# Mutating a minibinder against a DUF4440 domain-containing protein

The target is a DUF4440 domain-containing protein from unclassified Candidatus Rokubacteria.

Target sequence: MLLSFTDDVDYVNRGGGWWTSKKANVEGHEAIHDMLARQKQKMTYRSTVAKMPFLTPHIALVHATWEWPGFTMPSGEPTEDFKGISTMVMVKQKGTWLIRAVQNTVTTPAAPTPPKRGRA

Starting binder: METKYKIILSAEVSPDNVSVEDVVGALKAVFKGVILLNPGAEEIEISFKVTDDNEELKKLLEELKKELQ

A model of the two together, with the target as the first chain:
């Protein structure tokens, strides 16, 4: 298995599920992609690391935007603008950088506060 | 090419108060993580935007890109 995650990684998925180990994270994602492959969906996943400050020589904080245009729910319902931001905590262990935590936030079309009313 | 599922990864890279090896190592973990979590991908495209004239960083990022694609 690739050593991209710590064994005890905390991964909060896009539905708010919490996978608390590398094993659970990998297995959860494999199940999702097995389902998508059986549906023969054509997809492009795009992610951009927008910011990666090093808080200490052994800890980095990553914010990455992501977009998954063409993602379709298993029910067949299309997902409008399935996109968001991932926050990742990176740690350096024994000379190797690994992902210690991931929080995914899905951008919703609703405004988080009442919108300005000056545009009719 | 009959690509059905594509992953596109990019990063804006600016070395800060850490080594170029640390920058590349952290990016490698992020990108390997995305690839690991998307096992159905049939094509991987990677690009970097380096904000300074750091030839060592550019070289290491090209090597990483070739390793992961």
């Amino acid at each position: 298995m690739l050593l991209s995650f710590t064994d005890d990684v905390d991964y909060v998925n896009r539905g708010g599920g919490w996978w608390t180990s590398k094993k659970a994270n990998v297995e959860g994602h494999e199940a999702i992609h097995d389902m998508l492959a059986r549906q023969k969906q054509k997809m492009t996943y795009r992610s951009t690391v927008a910011k990666m400050p090093f808080l200490t020589p052994h800890i980095a904080l990553v914010h990455a935007t992501w977009e998954w245009p063409g993602f379709t729910m298993p029910s067949g319902e299309p997902t409008e603008d399935f996109k968001g931001i991932s926050t990742m905590v990176m740690v350096k262990q024994k000379g190797t950088w690994l992902i210690r935590a991931v929080q995914n936030t899905v951008t919703t079309p609703a405004a988080p506060t009442p919108p300005k009313r000056g545009r009719a | 090419m009959e690509t059905k599922y594509k992953i596109i990864l990019s990063a804006e890279v600016s070395p800060d108060n850490v080594s170029v090896e640390d920058v590349v190592g952290a990016l490698k973990a992020v990108f390997k993580g995305v690839i690991l979590l998307n096992p159905g991908a049939e094509e991987i495209e990677i690009s970097f935007k380096v904000t300074d004239d750091n030839e060592e960083l550019k070289k290491l990022l090209e090597e990483l890109k070739k390793e992961l694609q």

All structures and binding outcomes here are computed predictions, not measurements.

## Trial 1: K6E+S10D+A11F+G33A

With K6E+S10D+A11F+G33A, the binder is predicted to grip far worse than the starting design, which serves as the reference. The binder shifts, and its positions 6 and 10 lose their backbone hydrogen bonds to target M43, Y45, S47 and V49. Binder F11 reaches more of the target, including M52, but apparently cannot offset the disrupted strand pairing.

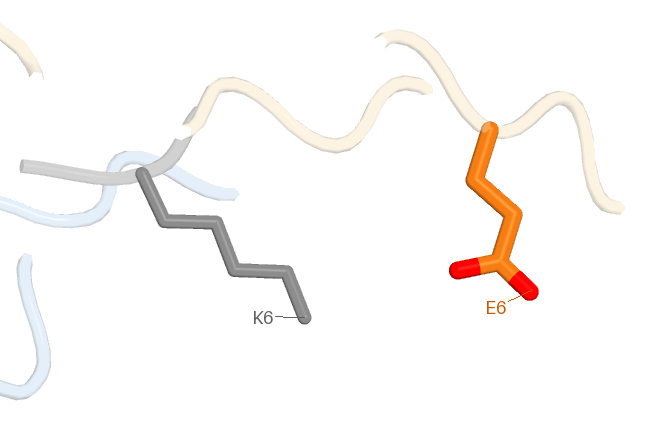
K6E, with the old binder laid onto the new pose, the old side chain gray and the new orange; target residues, blue elsewhere, are too distant to appear. The close-ups each come from a single predicted structure, whose polar contacts are dashed; the text goes by what most predictions agree on, which may be fewer bonds.

## Trial 2: K4W+K6V+V34W+L37T

Put simply, K4W+K6V+V34W+L37T is expected to make the binder stick far less tightly. In the reference, binder K4 and K6 pair with the target backbone, V34 meets target Y45, and L37 nestles among target F5, Y11, N25 and H29. The mutant cannot be placed reliably, so its contacts offer no explanation.

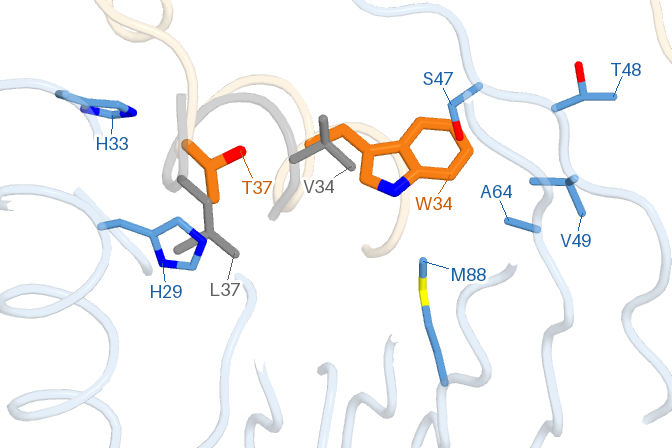
L37T and V34W, drawn with target H29, H33, V49 and M88.

## Trial 3: Y5M+I8L+A11F+A29L

Predicted affinity following Y5M+I8L+A11F+A29L turns out far lower. Binder L29 extends beyond target W97 to S4, M90, L98 and I99, but the binder moves and its strand positions 5, 8 and 11 lose steady contact. The added helix packing seems a poor trade for the strand.

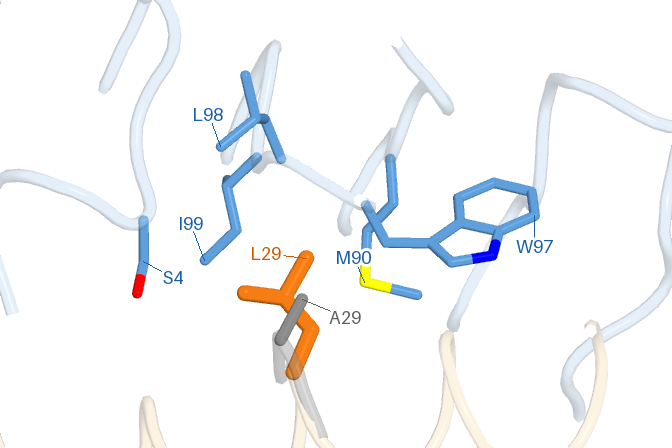
A29L with target S4, M90, W97, L98 and I99.

## Trial 4: A11I+V18L+V30F+L37S

Summary for A11I+V18L+V30F+L37S: a large predicted setback. Binder F30 trades target M90 for V49 and A64, while binder I11 only grazes the V49 that alanine rested on. Of leucine's partners, binder S37 keeps just target H29, and binder N38 loses its hydrogen bond to target H33. Both ill-fitting bulk and a loosened helix end may contribute.

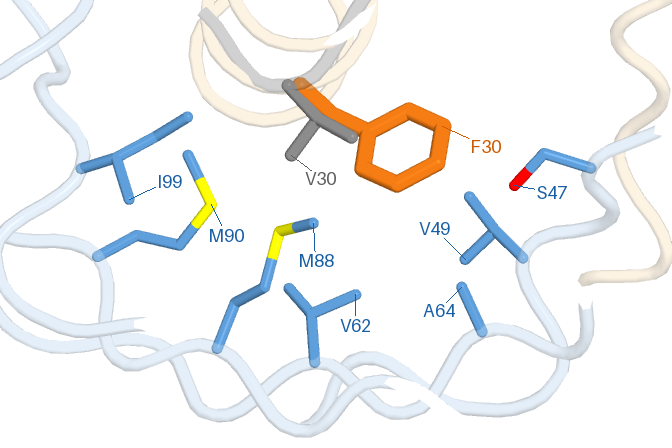
V30F with target V49, V62, A64, M88 and M90.

## Trial 5: Y5E+S10D+D22Y+K32N

With Y5E+S10D+D22Y+K32N, the modelled grip is about the same, and the reference stays. Binder D10 keeps serine's hydrogen bonds, so S10D need not break the strand pairing. Binder Y22 gives up the salt bridge to target K92 but lies against target F54, P57, K92 and W97, which may compensate.

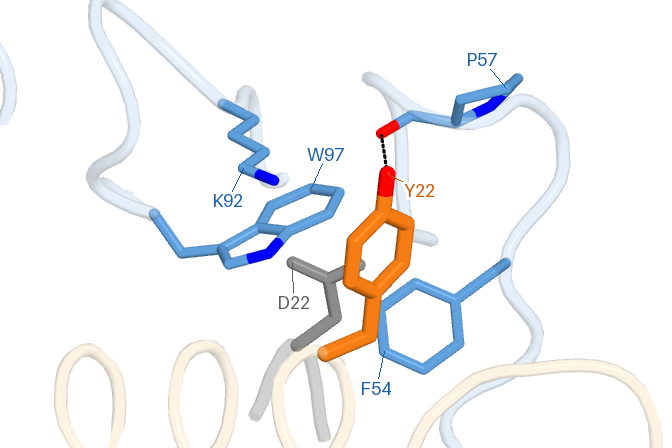
D22Y with target F54, P57, K92 and W97.

## Trial 6: L9D+E12V+K32A+L37M

L9D+E12V+K32A+L37M makes the binder stick far less tightly in the prediction. In a displaced pose, binder K6 and V12 lack the backbone bonds to target M43 and V49, and binder M37 leaves target F5 and H29 for M88 and V102. Binder L9 hardly meets the target, so a charge there may act by disturbing the binder's own fold.

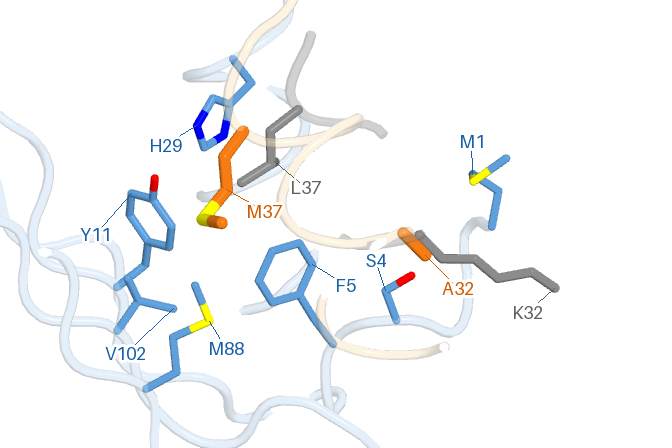
L37M and K32A with target S4, F5, Y11, M88 and V102.

## Trial 7: K6A+A11Q+D22S+N38Q

Computed affinity following K6A+A11Q+D22S+N38Q is much lower. Binder S22 retains packing on target W97 but no salt bridge, and binder Q38 abandons target H33 for Y45. Backbone bonds to target M43 and V49 also disappear, so the damage is probably spread across the interface.

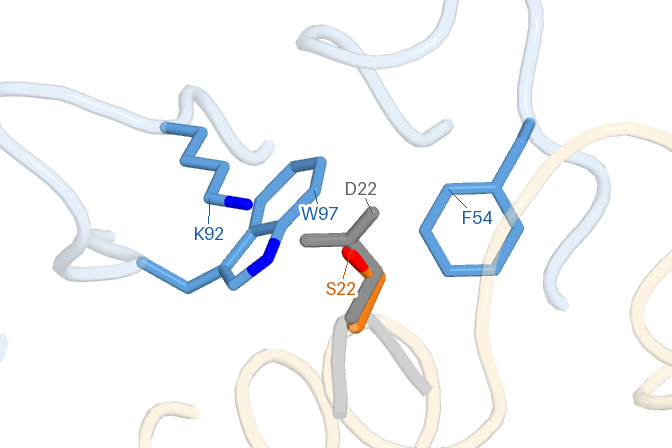
D22S with target F54, K92 and W97.

## Trial 8: D22F+A29V

Summary for D22F+A29V: a predicted setback. Binder F22 rests on target F54 and P57 but cannot make aspartate's polar bonds to target K92 and W97. Binder V29 gains packing around target M90, L98 and I99, while binder V23 leaves target F54. Either mutation could be responsible.

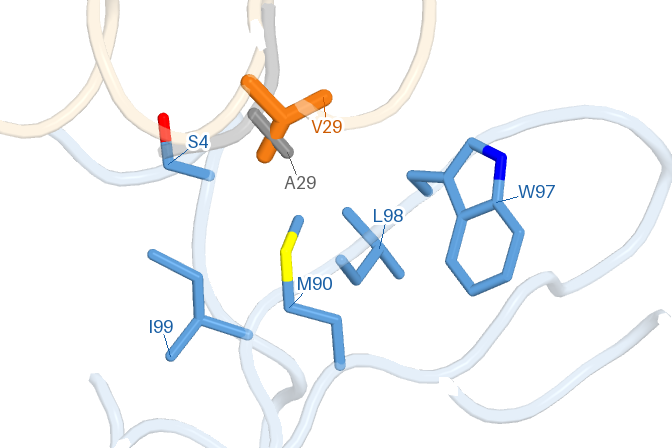
A29V with target S4, M90, W97, L98 and I99.

## Trial 9: L9Y+D22H

With L9Y+D22H, the binder is expected to grip far worse. Binder H22 replaces the salt bridge to target K92 with a hydrogen bond, and binder Y9 finds no steady partner. As the pose changes, binder E43 takes over from K6 in bonding to the backbone of target M43, suggesting a rearranged strand pairing.

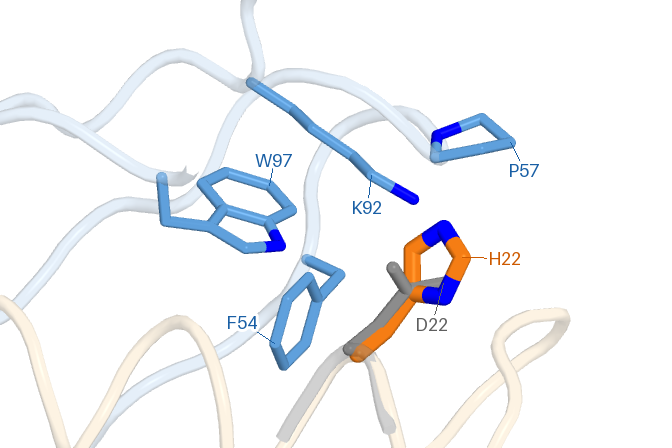
D22H with target F54, P57, K92 and W97.

## Trial 10: L9K+A29V

Put simply, L9K+A29V is predicted to make the binder stick much less tightly. Binder V29 packs as in trial 8, but here the binder shifts and its Y5 and K6 lose their hold on target M43. That difference casts suspicion on L9K, without isolating it.

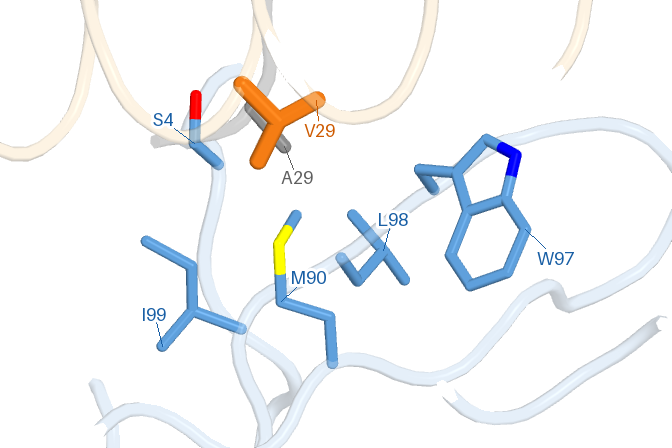
A29V with target S4, M90, W97, L98 and I99.

## Trial 11: L9F+V30A+K32N+V34L

Modelled affinity following L9F+V30A+K32N+V34L turns out lower. The smaller binder A30 keeps target M90 but loses M88, which binder L34 now touches instead of target Y45. Binder F9 gains packing on target S47, so the loss may lie in the helix's altered hydrophobic fit.

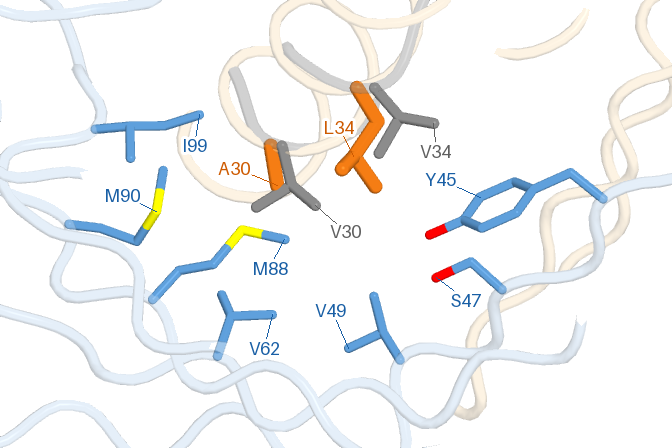
V30A and V34L with target Y45, V49, M88 and M90.

## Trial 12: Y5A+V18G+K32G+L36W

Summary for Y5A+V18G+K32G+L36W: a neutral change in predicted binding, and nothing is carried forward. Binder A5 and G18 surrender most of their packing, while binder W36 adds target M1 to F5 and V26. Either gains balance losses, or the trimmed side chains matter little.

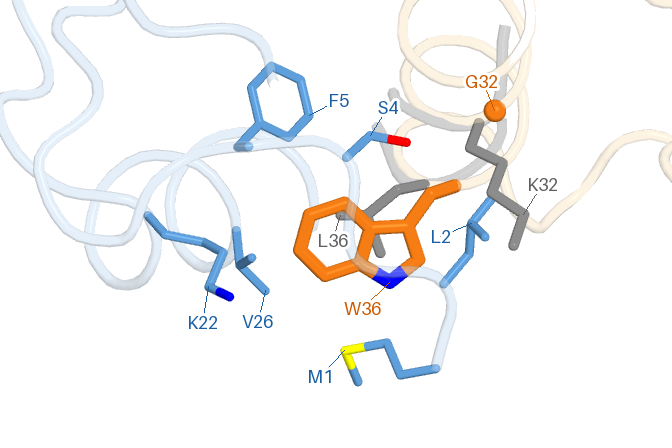
L36W and K32G with target M1, S4, F5 and V26.

## Trial 13: Y5W+I7A+L9A+G33S

With Y5W+I7A+L9A+G33S, the computed grip is far worse. Binder W5 loses tyrosine's contacts with target H33 and M43, and binder S33 leans on target F5 where glycine hydrogen-bonded to target S4. Binder I7 and L9 only brush the target in the reference, so shortening them may instead weaken the fold supporting the strand.

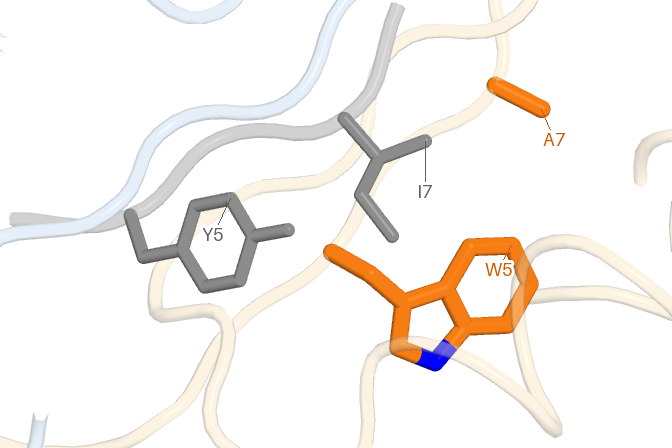
Y5W and I7A, with the old binder laid onto the new pose and no target residue near enough to draw.

## Trial 14: A11K+D22N+G25K+P39N

A11K+D22N+G25K+P39N is expected to make the binder stick far less tightly. Binder K25 gains a hydrogen bond to the backbone of target G95, but the neutral N22 cannot form a salt bridge, and the binder shifts. Its K11 loses target V49, a nonpolar neighbour that probably suits alanine better.

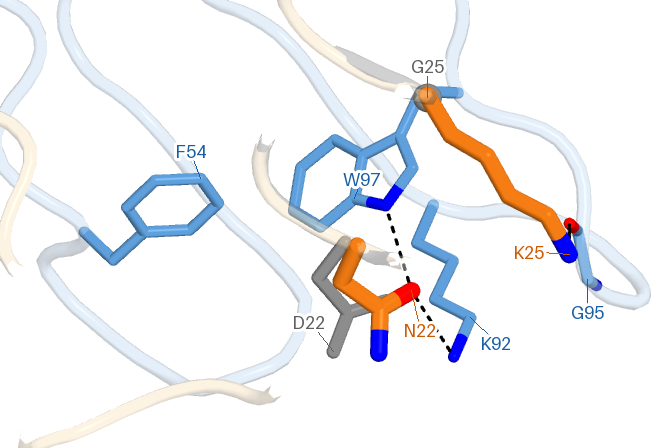
D22N and G25K with target F54, K92, G95 and W97.

## Trial 15: I8K+A26F+G33S+L37Y

Predicted affinity following I8K+A26F+G33S+L37Y is far lower. Binder K8 keeps its backbone bonds but sets a positive charge beside target R46, a likely repulsion. Binder F26 touches more of the target and Y37 hydrogen-bonds to target N25, yet their bulk may displace neighbours: binder V23 and L36 lose target F54 and F5, respectively.

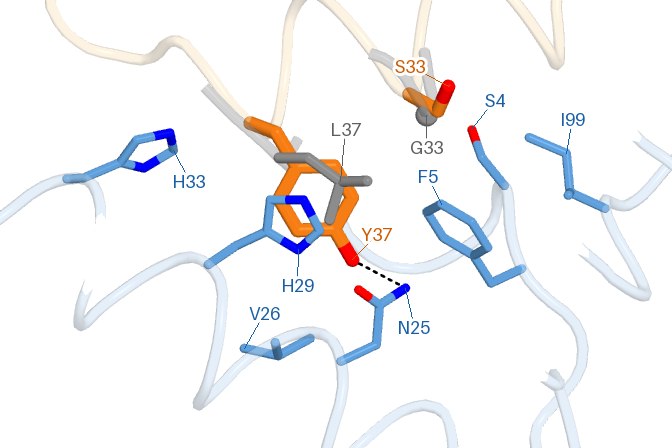
L37Y and G33S with target F5, N25, V26, H29 and H33.

## Trial 16: D22M+L27F+K32H+L36A

Summary for D22M+L27F+K32H+L36A: a large computed setback. Binder M22 offers packing but none of aspartate's polar bonds. Binder F27 loses leucine's snug fit against target V49 and M52, and binder A36 touches target L2 instead of F5 and V26. Losses along the helix probably add up.

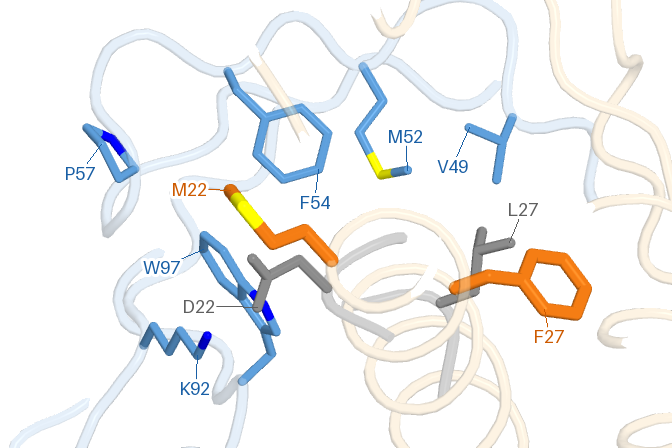
D22M and L27F with target V49, M52, F54, K92 and W97.

## Trial 17: Y5R+E12N

With Y5R+E12N, the binder is predicted to grip better, and it becomes the reference. Binder R5 rests on target A37 rather than H33 and M43, binder N12 preserves the backbone bond to target V49, and binder D16 gains target F54. Both mutations make the binder's net charge more positive, but the modest contact changes do not clearly explain the gain.

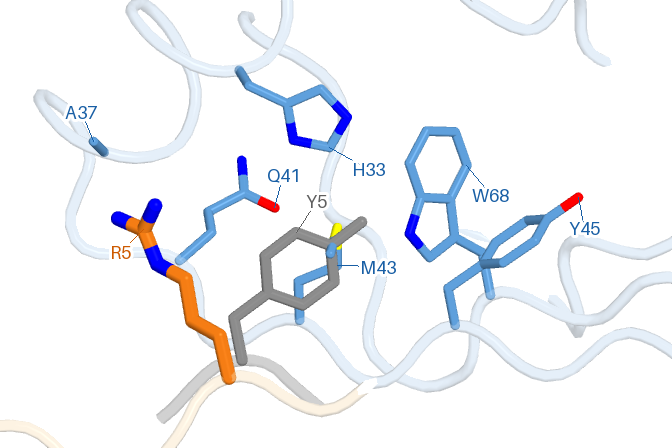
Y5R with target H33, A37, Q41 and M43.

## Trial 18: T3P+I7L+K32A+L37N

Put simply, T3P+I7L+K32A+L37N is predicted to make the binder stick more tightly than the Y5R+E12N reference, and all these mutations are kept. Glancing contacts become packing: binder P3 against target K40, Q41 and K42, binder L7 against target Y45, and binder A32 against target L2 and S4.

Binder N37 gives up target Y11 and V26 but keeps F5 and the backbone bond to H33, while adding hydrogen bonds to target N25 and H29. An amide close to leucine in size plausibly suits this partly polar site, though no single mutation can take the credit.

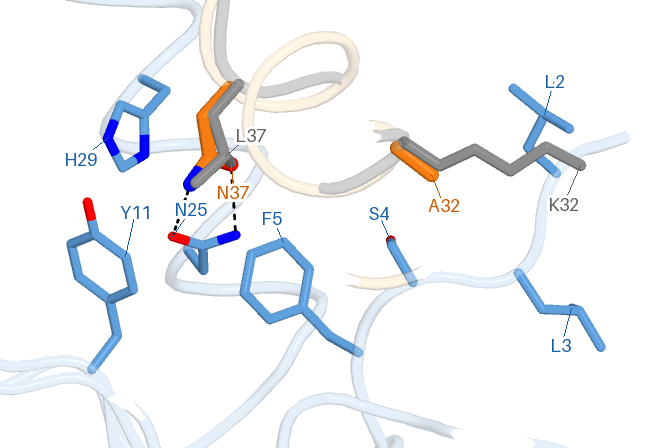
L37N and K32A with target L2, S4, F5, N25 and H29.

## The final design

The best design by prediction is the starting binder with T3P+Y5R+I7L+E12N+K32A+L37N.

Final sequence: MEPKRKLILSANVSPDNVSVEDVVGALKAVFAGVILNNPGAEEIEISFKVTDDNEELKKLLEELKKELQ

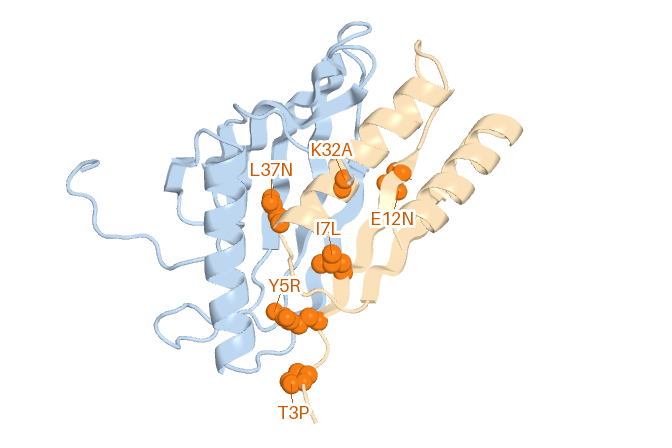
The final complex, with the target pale blue, the binder pale orange and side chains that differ from the start as orange spheres.

## What this target wants from a binder

The predictions favor a binder whose positions 4, 6, 8, 10 and 12 pair, backbone to backbone, with target M43, Y45, S47 and V49. Mutations always come in groups here, so side-chain preferences are inferences. Along the binder strand, they point to leucine at 7 and 9, isoleucine at 8 and alanine at 11, preceded by proline at 3. Positions 5, 10 and 12 allow some variation, with R5 and N12 favored together.

On the binder helix, the predictions favor compact nonpolar A26, L27, A29, V30 and V34 against target Y45, V49, M52, F54, M88, M90 and W97. Binder D22 complements target K92, although a design with tyrosine there holds level. Toward the helix end, binder A32 and L36 supply packing, while binder N37 and N38 hydrogen-bond to the target's N25, H29 and H33 patch.

The predictions argue against enlarging binder A11 or G33, replacing binder L9, placing a positive charge beside target R46, or putting aromatic bulk at binder positions 26, 27 and 30. Extra local packing is not favored when it comes at the cost of the strand pairing.